# Mutating an antibody Fv against GroES

The target is the bacterial co-chaperonin GroES: MVKIQPINNYVLIKLSKEAEEKTPAGIVIPDTAREKPKEGEVAGLAAGATDEIAVGDKVIYKDFSGTQITFEGEEYLLIPAGDILAKYAEVDSI

The starting Fv is: VH: QVQLQESGPGLVKPSQTLSLTCSFSGFSPDDTSLDFGWIRQPSGKGLEWLAYIDSDDDKKYNPSLKSRLTISKDTSKNQVSLKITSVTAADTAVYFCARVLDGAFAYWGQGTLVTVSS VL: DIQMTQSTSSLSASVGDRVTITCRASQRITNELAWYQQKPGKAVKLLIYYARYLYSGVPSRFSGSGSGTDYTLTISSLQQEDFATYFCQQTLIAPLTFGQGTKLEIK

Computed backbone of the complex, before any changes:
Amino acid sequence: MVKIQPINNYVLIKLSKEAEEKTPAGIVIPDTAREKPKEGEVAGLAAGATDEIAVGDKVIYKDFSGTQITFEGEEYLLIPAGDILAKYAEVDSI
Amino acid sequence: QVQLQESGPGLVKPSQTLSLTCSFSGFSPDDTSLDFGWIRQPSGKGLEWLAYIDSDDDKKYNPSLKSRLTISKDTSKNQVSLKITSVTAADTAVYFCARVLDGAFAYWGQGTLVTVSS
Amino acid sequence: DIQMTQSTSSLSASVGDRVTITCRASQRITNELAWYQQKPGKAVKLLIYYARYLYSGVPSRFSGSGSGTDYTLTISSLQQEDFATYFCQQTLIAPLTFGQGTKLEIK
């Protein structure tokens, strides 16, 4: 079994997010919305790339960055850790 | 209002270096994204992306021309520049600069025609 | 490199028609696609980004749709000012490739 293991400060991002854009409450963001973050799920990390994200995190990254990899029918970006801008973090709701 | 204007030599001889300048204005002091690209269009043909430069001065080039292209930005002069070395007739085109917002080329200049001819 | 194909190079239509223009990517681009309008003597205009979001100041008769490799631009009721050439572009990764363009002509 072969997998993609990032090295040299890289992060592997999975690009399977083509579904309709919705908030957690199911509200559809209007078509006239101006901002559209580039986002994906962390599928792998180089050793020591960063402490701030983990496999499974949903992240936002810089425009046009990375190298696209097709592997086993899925699309990925291999991107420098420094081009990761933010992650979605869970917050407790009461 | 964001405005972009290309300036170029009009006519360049083969094997010379083509130098283009894009002057930009009308951005807000609050604008933190000064990301630009260059695109060209040969007469009667489609658009070809050439280069991109972001706010961090990171650069990307079309690999079909990479060794010939240099993009640079001088924010103190409100300019983005492109150089193409060793030009041939295939480099005859209208050249556009454009500002990147929202992950796309949101504002374009009018273009400047460059003809490569002996 | 991701190739963008607009298989129709020109299209004839009348004012009031519903028009669709198609664009196909050589691989999935996860909705990272923009649509542009070009008229002679005018600056190129961004119409749609991220496959379906209408850019500021663009009339609501324009819309974008699609996913994966297949994307469309729709003009719901064609106006005189909409006769132009339309380009798609993938915005996922460099090189930021364009389709060949579709010229929309008056019938």
């Amino acid at each position: 079994m072969v997998k993609i293991q990032p090295i040299n400060n890289y992060v592997l991002i999975k690009l399977s997010k083509e579904a309709e854009e919705k908030t957690p409450a199911g509200i559809v963001i209007p078509d006239t919305a101006r901002e559209k973050p580039k986002e994906g799920e962390v599928a792998g990390l180089a050793a020591g790339a960063t402490d701030e994200i983990a496999v499974g995190d949903k992240v936002i990254y810089k425009d046009f960055s990375g190298t696209q990899i097709t592997f086993e029918g899925e699309e990925y970006l291999l991107i420098p850790a420094g081009d990761i801008l933010a992650k979605y973090a869970e917050v407790d709701s009461i | 209002q964001v405005q972009l204007q290309e300036s170029g030599p009009g006519l360049v001889k083969p094997s010379q270096t083509l130098s283009l300048t894009c002057s930009f204005s009308g951005f807000s002091p609050d604008d933190t994204s000064l990301d630009f690209g260059w695109i060209r269009q040969p007469s009667g043909k489609g658009l070809e992306w050439l280069a991109y430069i972001d706010s961090d001065d990171d650069k990307k080039y079309n690999p079909s021309l990479k060794s010939r292209l240099t993009i640079s930005k001088d924010t103190s002069k409100n300019q983005v520049s492109l150089k193409i070395t060793s030009v041939t007739a295939a480099d005859t085109a209208v050249y556009f600069c454009a500002r990147v917002l929202d992950g796309a080329f949101a504002y374009w200049g009018q273009g400047t025609l460059v003809t490569v001819s002996s | 490199d991701i190739q963008m194909t607009q298989s129709t190079s020109s299209l004839s239509a009348s004012v009031g028609d519903r028009v669709t223009i198609t664009c196909r990517a050589s691989q999935r681009i996860t909705n990272e696609l923009a649509w542009y309008q070009q008229k002679p003597g005018k600056a190129v205009k961004l119409l749609i980004y991220y496959a379906r979001y209408l850019y500021s100041g663009v009339p609501s008769r324009f819309s974008g749709s699609g996913s994966g490799t297949d994307y469309t631009l729709t003009i719901s009721s064609l106006q005189q000012e909409d006769f132009a050439t339309y380009f798609c572009q993938q915005t996922l990764i460099a090189p930021l490739t364009f389709g060949q363009g579709t010229k929309l002509e008056i019938k």

Antibody residues carry HC (heavy chain) or LC (light chain), and all others belong to GroES. Numbering runs sequentially along each chain. All structures and effects here come from computational prediction, and none has been confirmed by experiment.

The site is mostly loops. In the starting complex, GroES F64 sits among HC Y52, HC K60, HC V100 and LC L96. GroES K38 and K62 form salt bridges with LC E32 and HC D56, respectively. The light chain also reaches R34 and K36 in a loop, and Q68 and E75 on strands.

## 1. LC Y50F

LC Y50, in CDR-L2, rests against K36, and this mutation removes its hydroxyl. The variant is a poorer predicted binder than the start. It cannot be placed reliably on GroES, so although the hydroxyl seems to matter, its role is unclear.

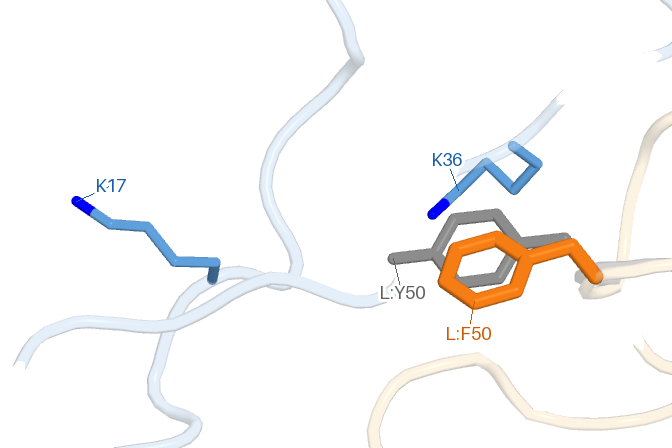
LC Y50F overlaid on the earlier pose near GroES K17 and K36, with the old side chain gray, the new one orange and target residues blue. In every panel, a dashed line is a polar contact in that particular model; the text counts only contacts that most of the models share.

## 2. LC R28H and LC Y50W

LC R28, in CDR-L1, lies against E75 and makes a backbone hydrogen bond to Q68. It becomes histidine, while the tyrosine beside K36 becomes tryptophan. The pair is expected to reduce affinity sharply. No dependable pose emerges. Lost charge near E75 or extra bulk near K36 could be responsible.

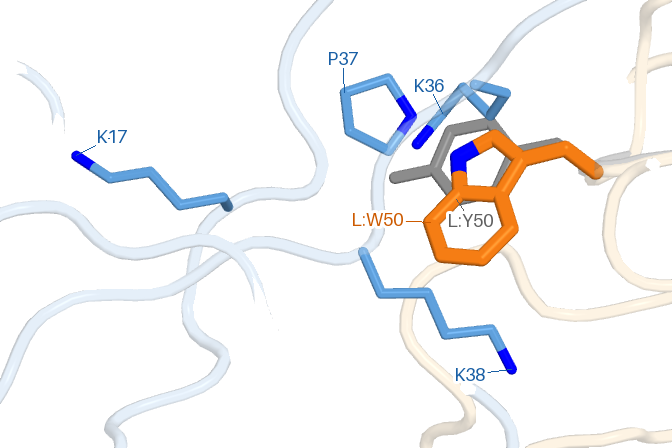
LC Y50W overlaid on the earlier pose, with GroES K17, K36, P37 and K38.

## 3. LC A94V

LC A94, in CDR-L3, only grazes F64. Valine here is expected to reduce affinity, so the starting Fv remains the current lead. The variant's placement is uncertain, but a branched side chain may be hard to fit into this loop.

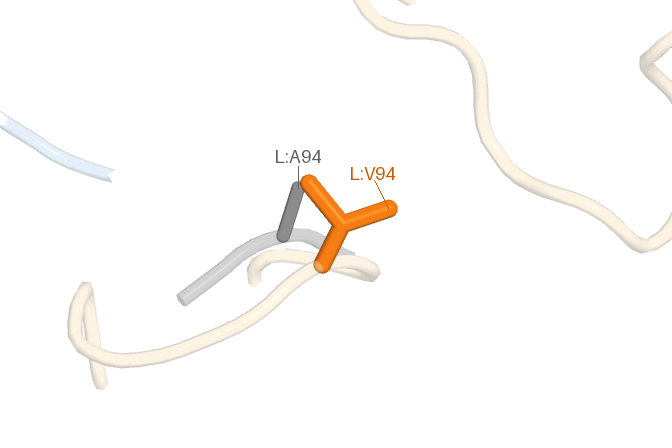
LC A94V overlaid on the earlier pose, with no GroES residue near enough to draw.

## 4. HC G103S and LC R28K

HC G103, in CDR-H3, brushes D63 and F64, while LC R28 contacts Q68 and E75. The double mutant is a better predicted binder and becomes the current lead. Serine adds a hydrogen bond to D63, and lysine preserves arginine's charge and contacts. The new bond is a plausible cause, although neither mutation is tested alone.

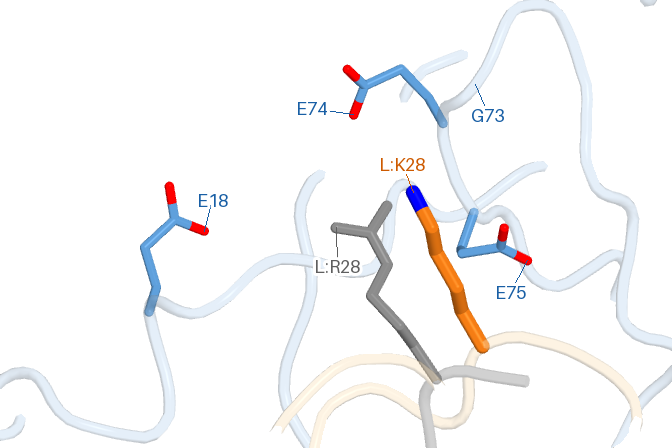
LC R28K with GroES E18, G73, E74 and E75.

## 5. LC L96Y

LC L96, in CDR-L3, is part of the pocket around F64. Tyrosine makes a far poorer predicted binder, with no trustworthy pose. The likeliest reading is that a larger ring with a polar tip crowds the space F64 needs.

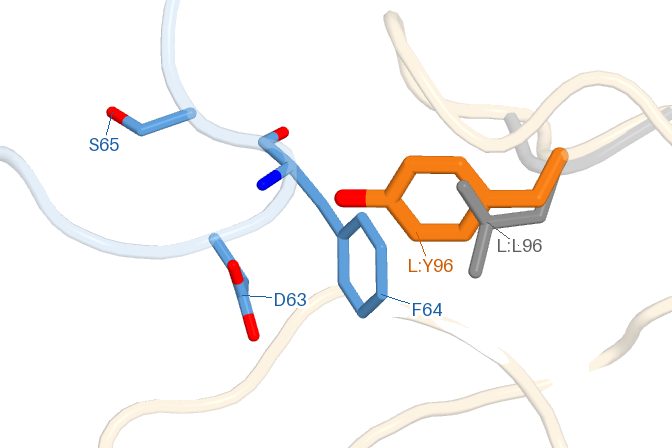
LC L96Y overlaid on the earlier pose, beside GroES D63, F64 and S65.

## 6. LC R52K

LC R52, in CDR-L2, has only glancing contact with E20. Predicted affinity is essentially unchanged with lysine, and the mutation is not kept. The new side chain skims E18 and D31, suggesting a peripheral position where either cation will do.

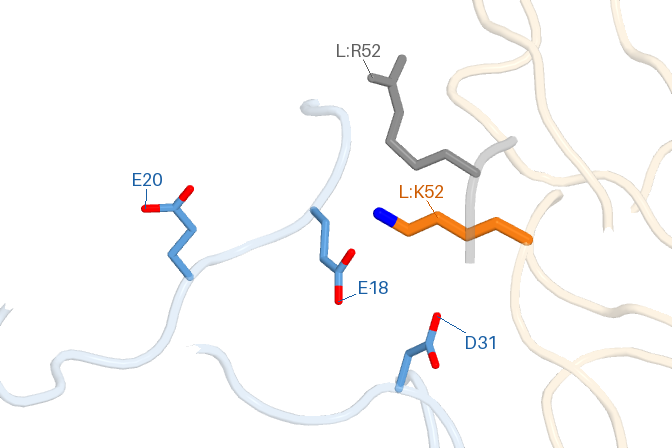
LC R52K with GroES E18, E20 and D31.

## 7. HC S103R

HC S103 hydrogen-bonds to D63 in the current lead. Replacing it with arginine is expected to reduce affinity. Arginine gains a salt bridge to D63 and a hydrogen bond to the K36 backbone, and it presses against F64 and the similarly charged K38. The pose shifts, breaking the HC D56 bridge to K62, the LC T91 bond to K38 and the packing of LC Q27 against Q68. Accommodating the long cation probably costs more than its contacts return.

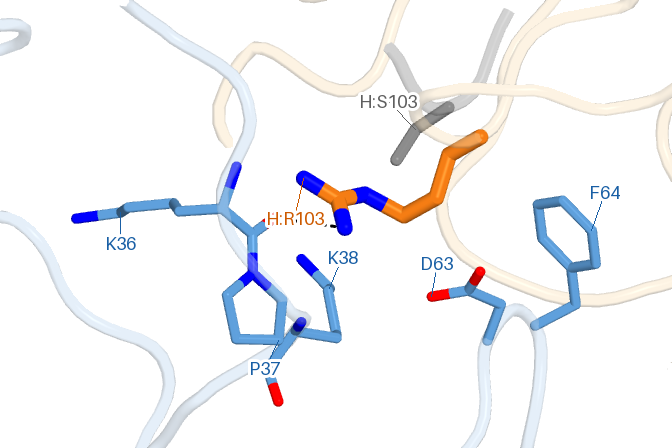
HC S103R among GroES K36, K38, D63 and F64.

## 8. HC D102R

HC D102, in CDR-H3, leans on K36, and arginine reverses its charge. Predicted affinity stays about level, so the current lead stands. Arginine lies against E35 instead. With both charges on offer in this loop, either side chain may find an agreeable neighbor.

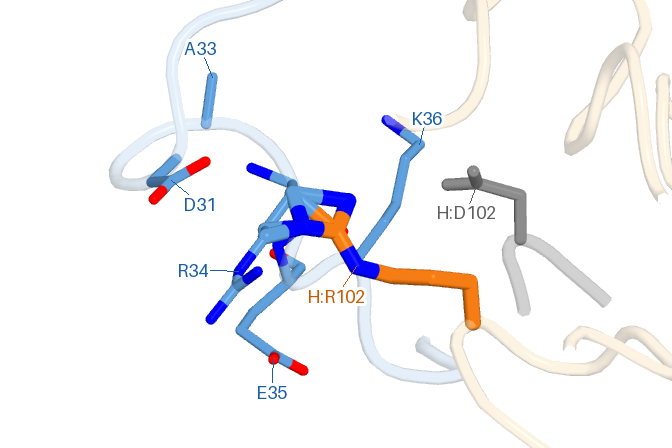
HC D102R near GroES R34, E35 and K36.

## 9. HC V100I and LC I93L

HC V100, in CDR-H3, contacts F64, while LC I93, in CDR-L3, sits loosely over F64, S65, G66, Q68 and L77. Together the mutations are expected to reduce affinity greatly. HC I100 still meets F64, LC L93 settles against G66, Q68 and L77, and HC Y52 gains a bond to the D63 backbone. However, packing is lost between HC K60 and F64, and between LC Q27 and Q68. Small shape changes may upset a close fit, though the contacts hardly explain so large a drop.

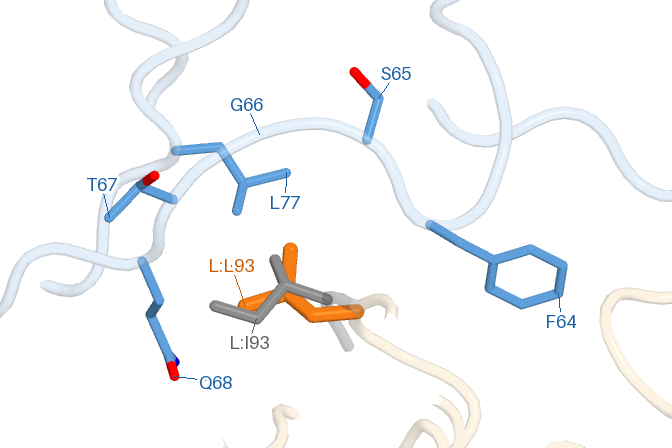
LC I93L with GroES F64, G66, Q68 and L77.

## 10. LC Q27N

LC Q27, in CDR-L1, lies against Q68 and hydrogen-bonds to it. Shortening it to asparagine is expected to enhance affinity, making this variant the current lead. Asparagine only brushes Q68 and T70, but the pose shifts: LC Y53 meets D31, while LC T30 leaves E75. The benefit may come from how the whole Fv sits, since the local contact gets lighter.

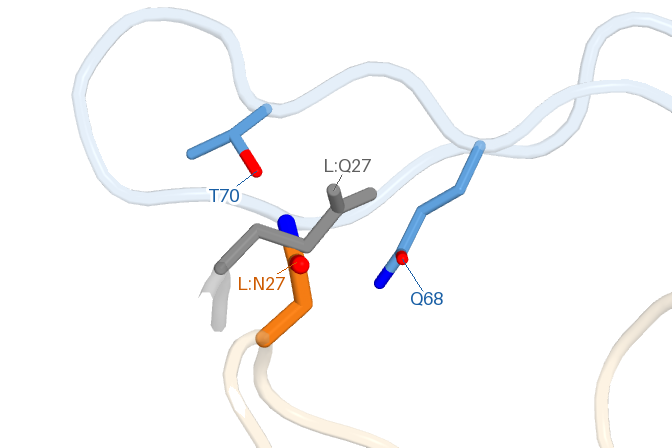
LC Q27N beside GroES Q68 and T70.

## 11. HC D56Y

HC D56, in CDR-H2, forms a salt bridge with K62. The tyrosine variant is a comparable predicted binder and is not carried forward. Tyrosine finds no lasting partner, LC T30 regains E75, and LC L92 loses L15. The bridge appears dispensable, perhaps because exposed ion pairs compete with water.

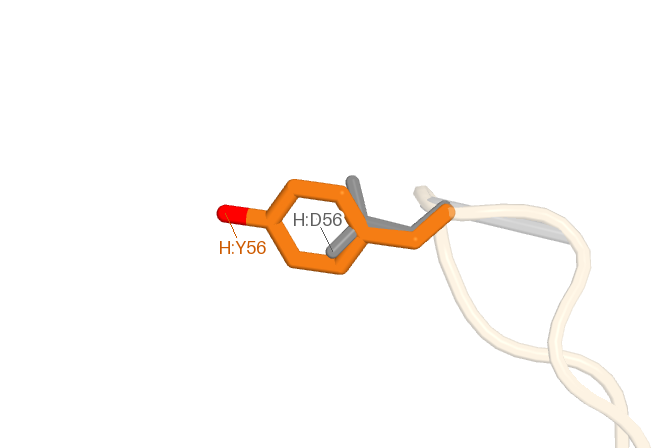
HC D56Y, with the earlier binder overlaid on the new pose and no GroES residue near enough to draw.

## 12. HC S55W

HC S55, also in CDR-H2, makes no consistent contact with GroES. Tryptophan gives a better predicted binder, which takes over as the current lead. The indole lies against K62 and L85, and LC T30 returns to E75. A broad ring probably helps by covering leucine and the hydrocarbon stem of lysine, both beyond serine's reach.

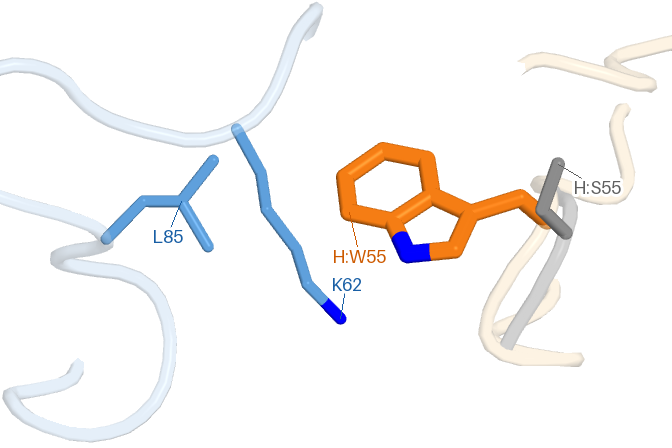
HC S55W with GroES K62 and L85.

## 13. LC Y50F and LC T91S

LC Y50 rests on K36, and LC T91, in CDR-L3, bonds to K38 through its backbone. This combination is expected to reduce affinity. Serine keeps that bond, but phenylalanine loses steady contact with GroES. LC Y53 picks up I29, while LC A94 loses a backbone hydrogen bond with F64. Variant 1 points to LC Y50F as a likely contributor, without clearing the serine.

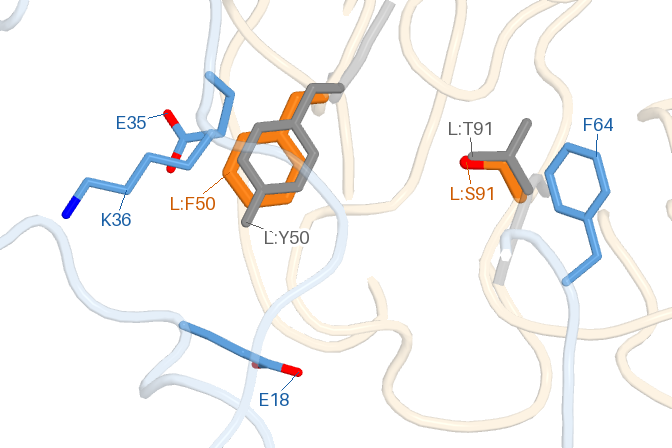
LC Y50F and LC T91S with GroES E18, E35, K36 and F64.

## 14. LC Y53R and LC I93V

LC Y53, in CDR-L2, lies across D31 and R34, and LC I93 lightly touches the patch around G66. The result is a poorer predicted binder. Valine keeps the same faint contacts. Arginine bonds to the D31 and R34 backbones and reaches K36, but brings its charge close to R34. Repulsion may outweigh the new bonds, though valine could also contribute.

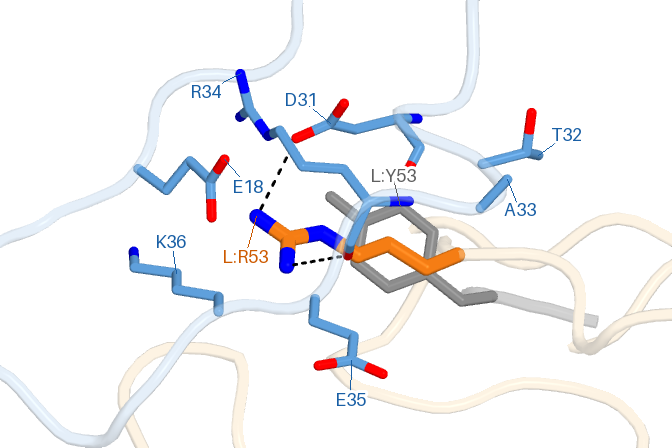
LC Y53R near GroES D31, R34 and K36.

## 15. HC S103M and LC T91V

HC S103 bonds to D63 and touches F64, while the LC T91 backbone holds K38. Predicted affinity falls steeply when both become hydrophobic. Methionine lies against K38, D63 and F64, valine just reaches F64, and both hydrogen bonds disappear. LC I93 closes on Q68, and LC T30 loses E75. Covering charged groups while removing their polar partners is a likely penalty.

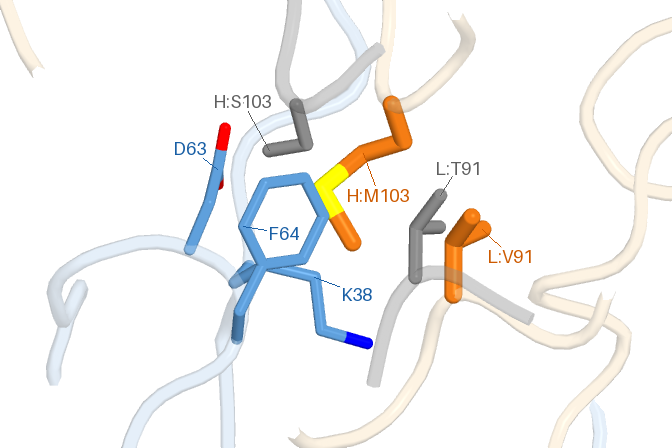
HC S103M and LC T91V with GroES K38, D63 and F64.

## 16. LC L92N

LC L92, in CDR-L3, nestles against L15, Q68 and L77. Asparagine yields a much poorer predicted binder. Its pose is too uncertain to read, but a polar amide is presumably a weak match for the target's leucines.

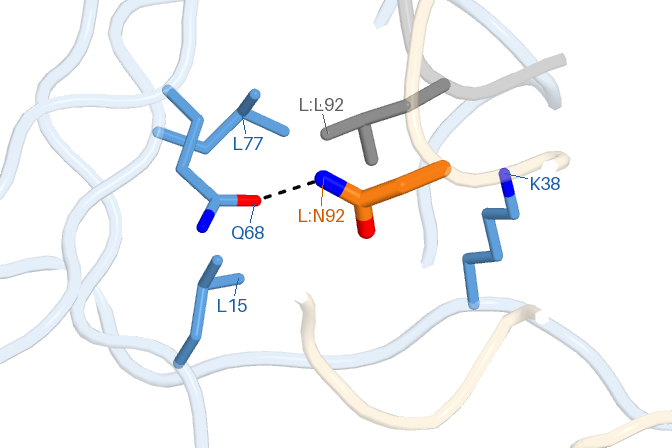
LC L92N with GroES L15, K38, Q68 and L77.

## What GroES wants from a binder

The best design overall is variant 12: VH: QVQLQESGPGLVKPSQTLSLTCSFSGFSPDDTSLDFGWIRQPSGKGLEWLAYIDWDDDKKYNPSLKSRLTISKDTSKNQVSLKITSVTAADTAVYFCARVLDSAFAYWGQGTLVTVSS VL: DIQMTQSTSSLSASVGDRVTITCRASNKITNELAWYQQKPGKAVKLLIYYARYLYSGVPSRFSGSGSGTDYTLTISSLQQEDFATYFCQQTLIAPLTFGQGTKLEIK

It carries HC S55W, HC G103S, LC Q27N and LC R28K. It is a far better predicted binder than the start, with moderate confidence in the modelled interface.

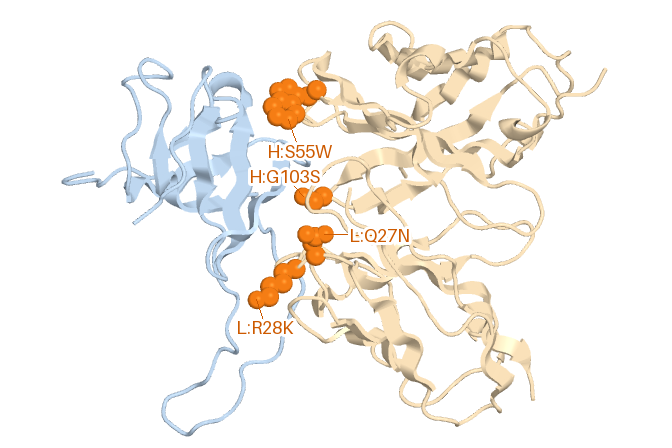
The final complex, with GroES pale blue, the Fv pale orange and side chains that differ from the start as orange spheres.

The predictions favor a closely fitted hydrophobic center: HC Y52, HC V100 and LC L96 around F64, and LC L92 against L15 and L77. Beside it, they favor a small polar residue at HC 103 for D63, alanine at LC 94, and an intact backbone bond from LC T91 to K38, which also pairs with LC E32.

Farther out, the preferred design uses aromatics: tryptophan at HC 55 over K62 and L85, and tyrosines at LC 50 and LC 53 along the loop from D31 to K36. It has a short amide at LC 27 and keeps a cation at LC 28 near E75. LC 52, HC 56 and HC 102 tolerate the mutations tried.

The predictions argue against enlarging LC L96 or LC A94, making LC 92 polar, removing the LC Y50 hydroxyl, and placing arginine at HC 103 or LC 53, close to the target's own positive charges.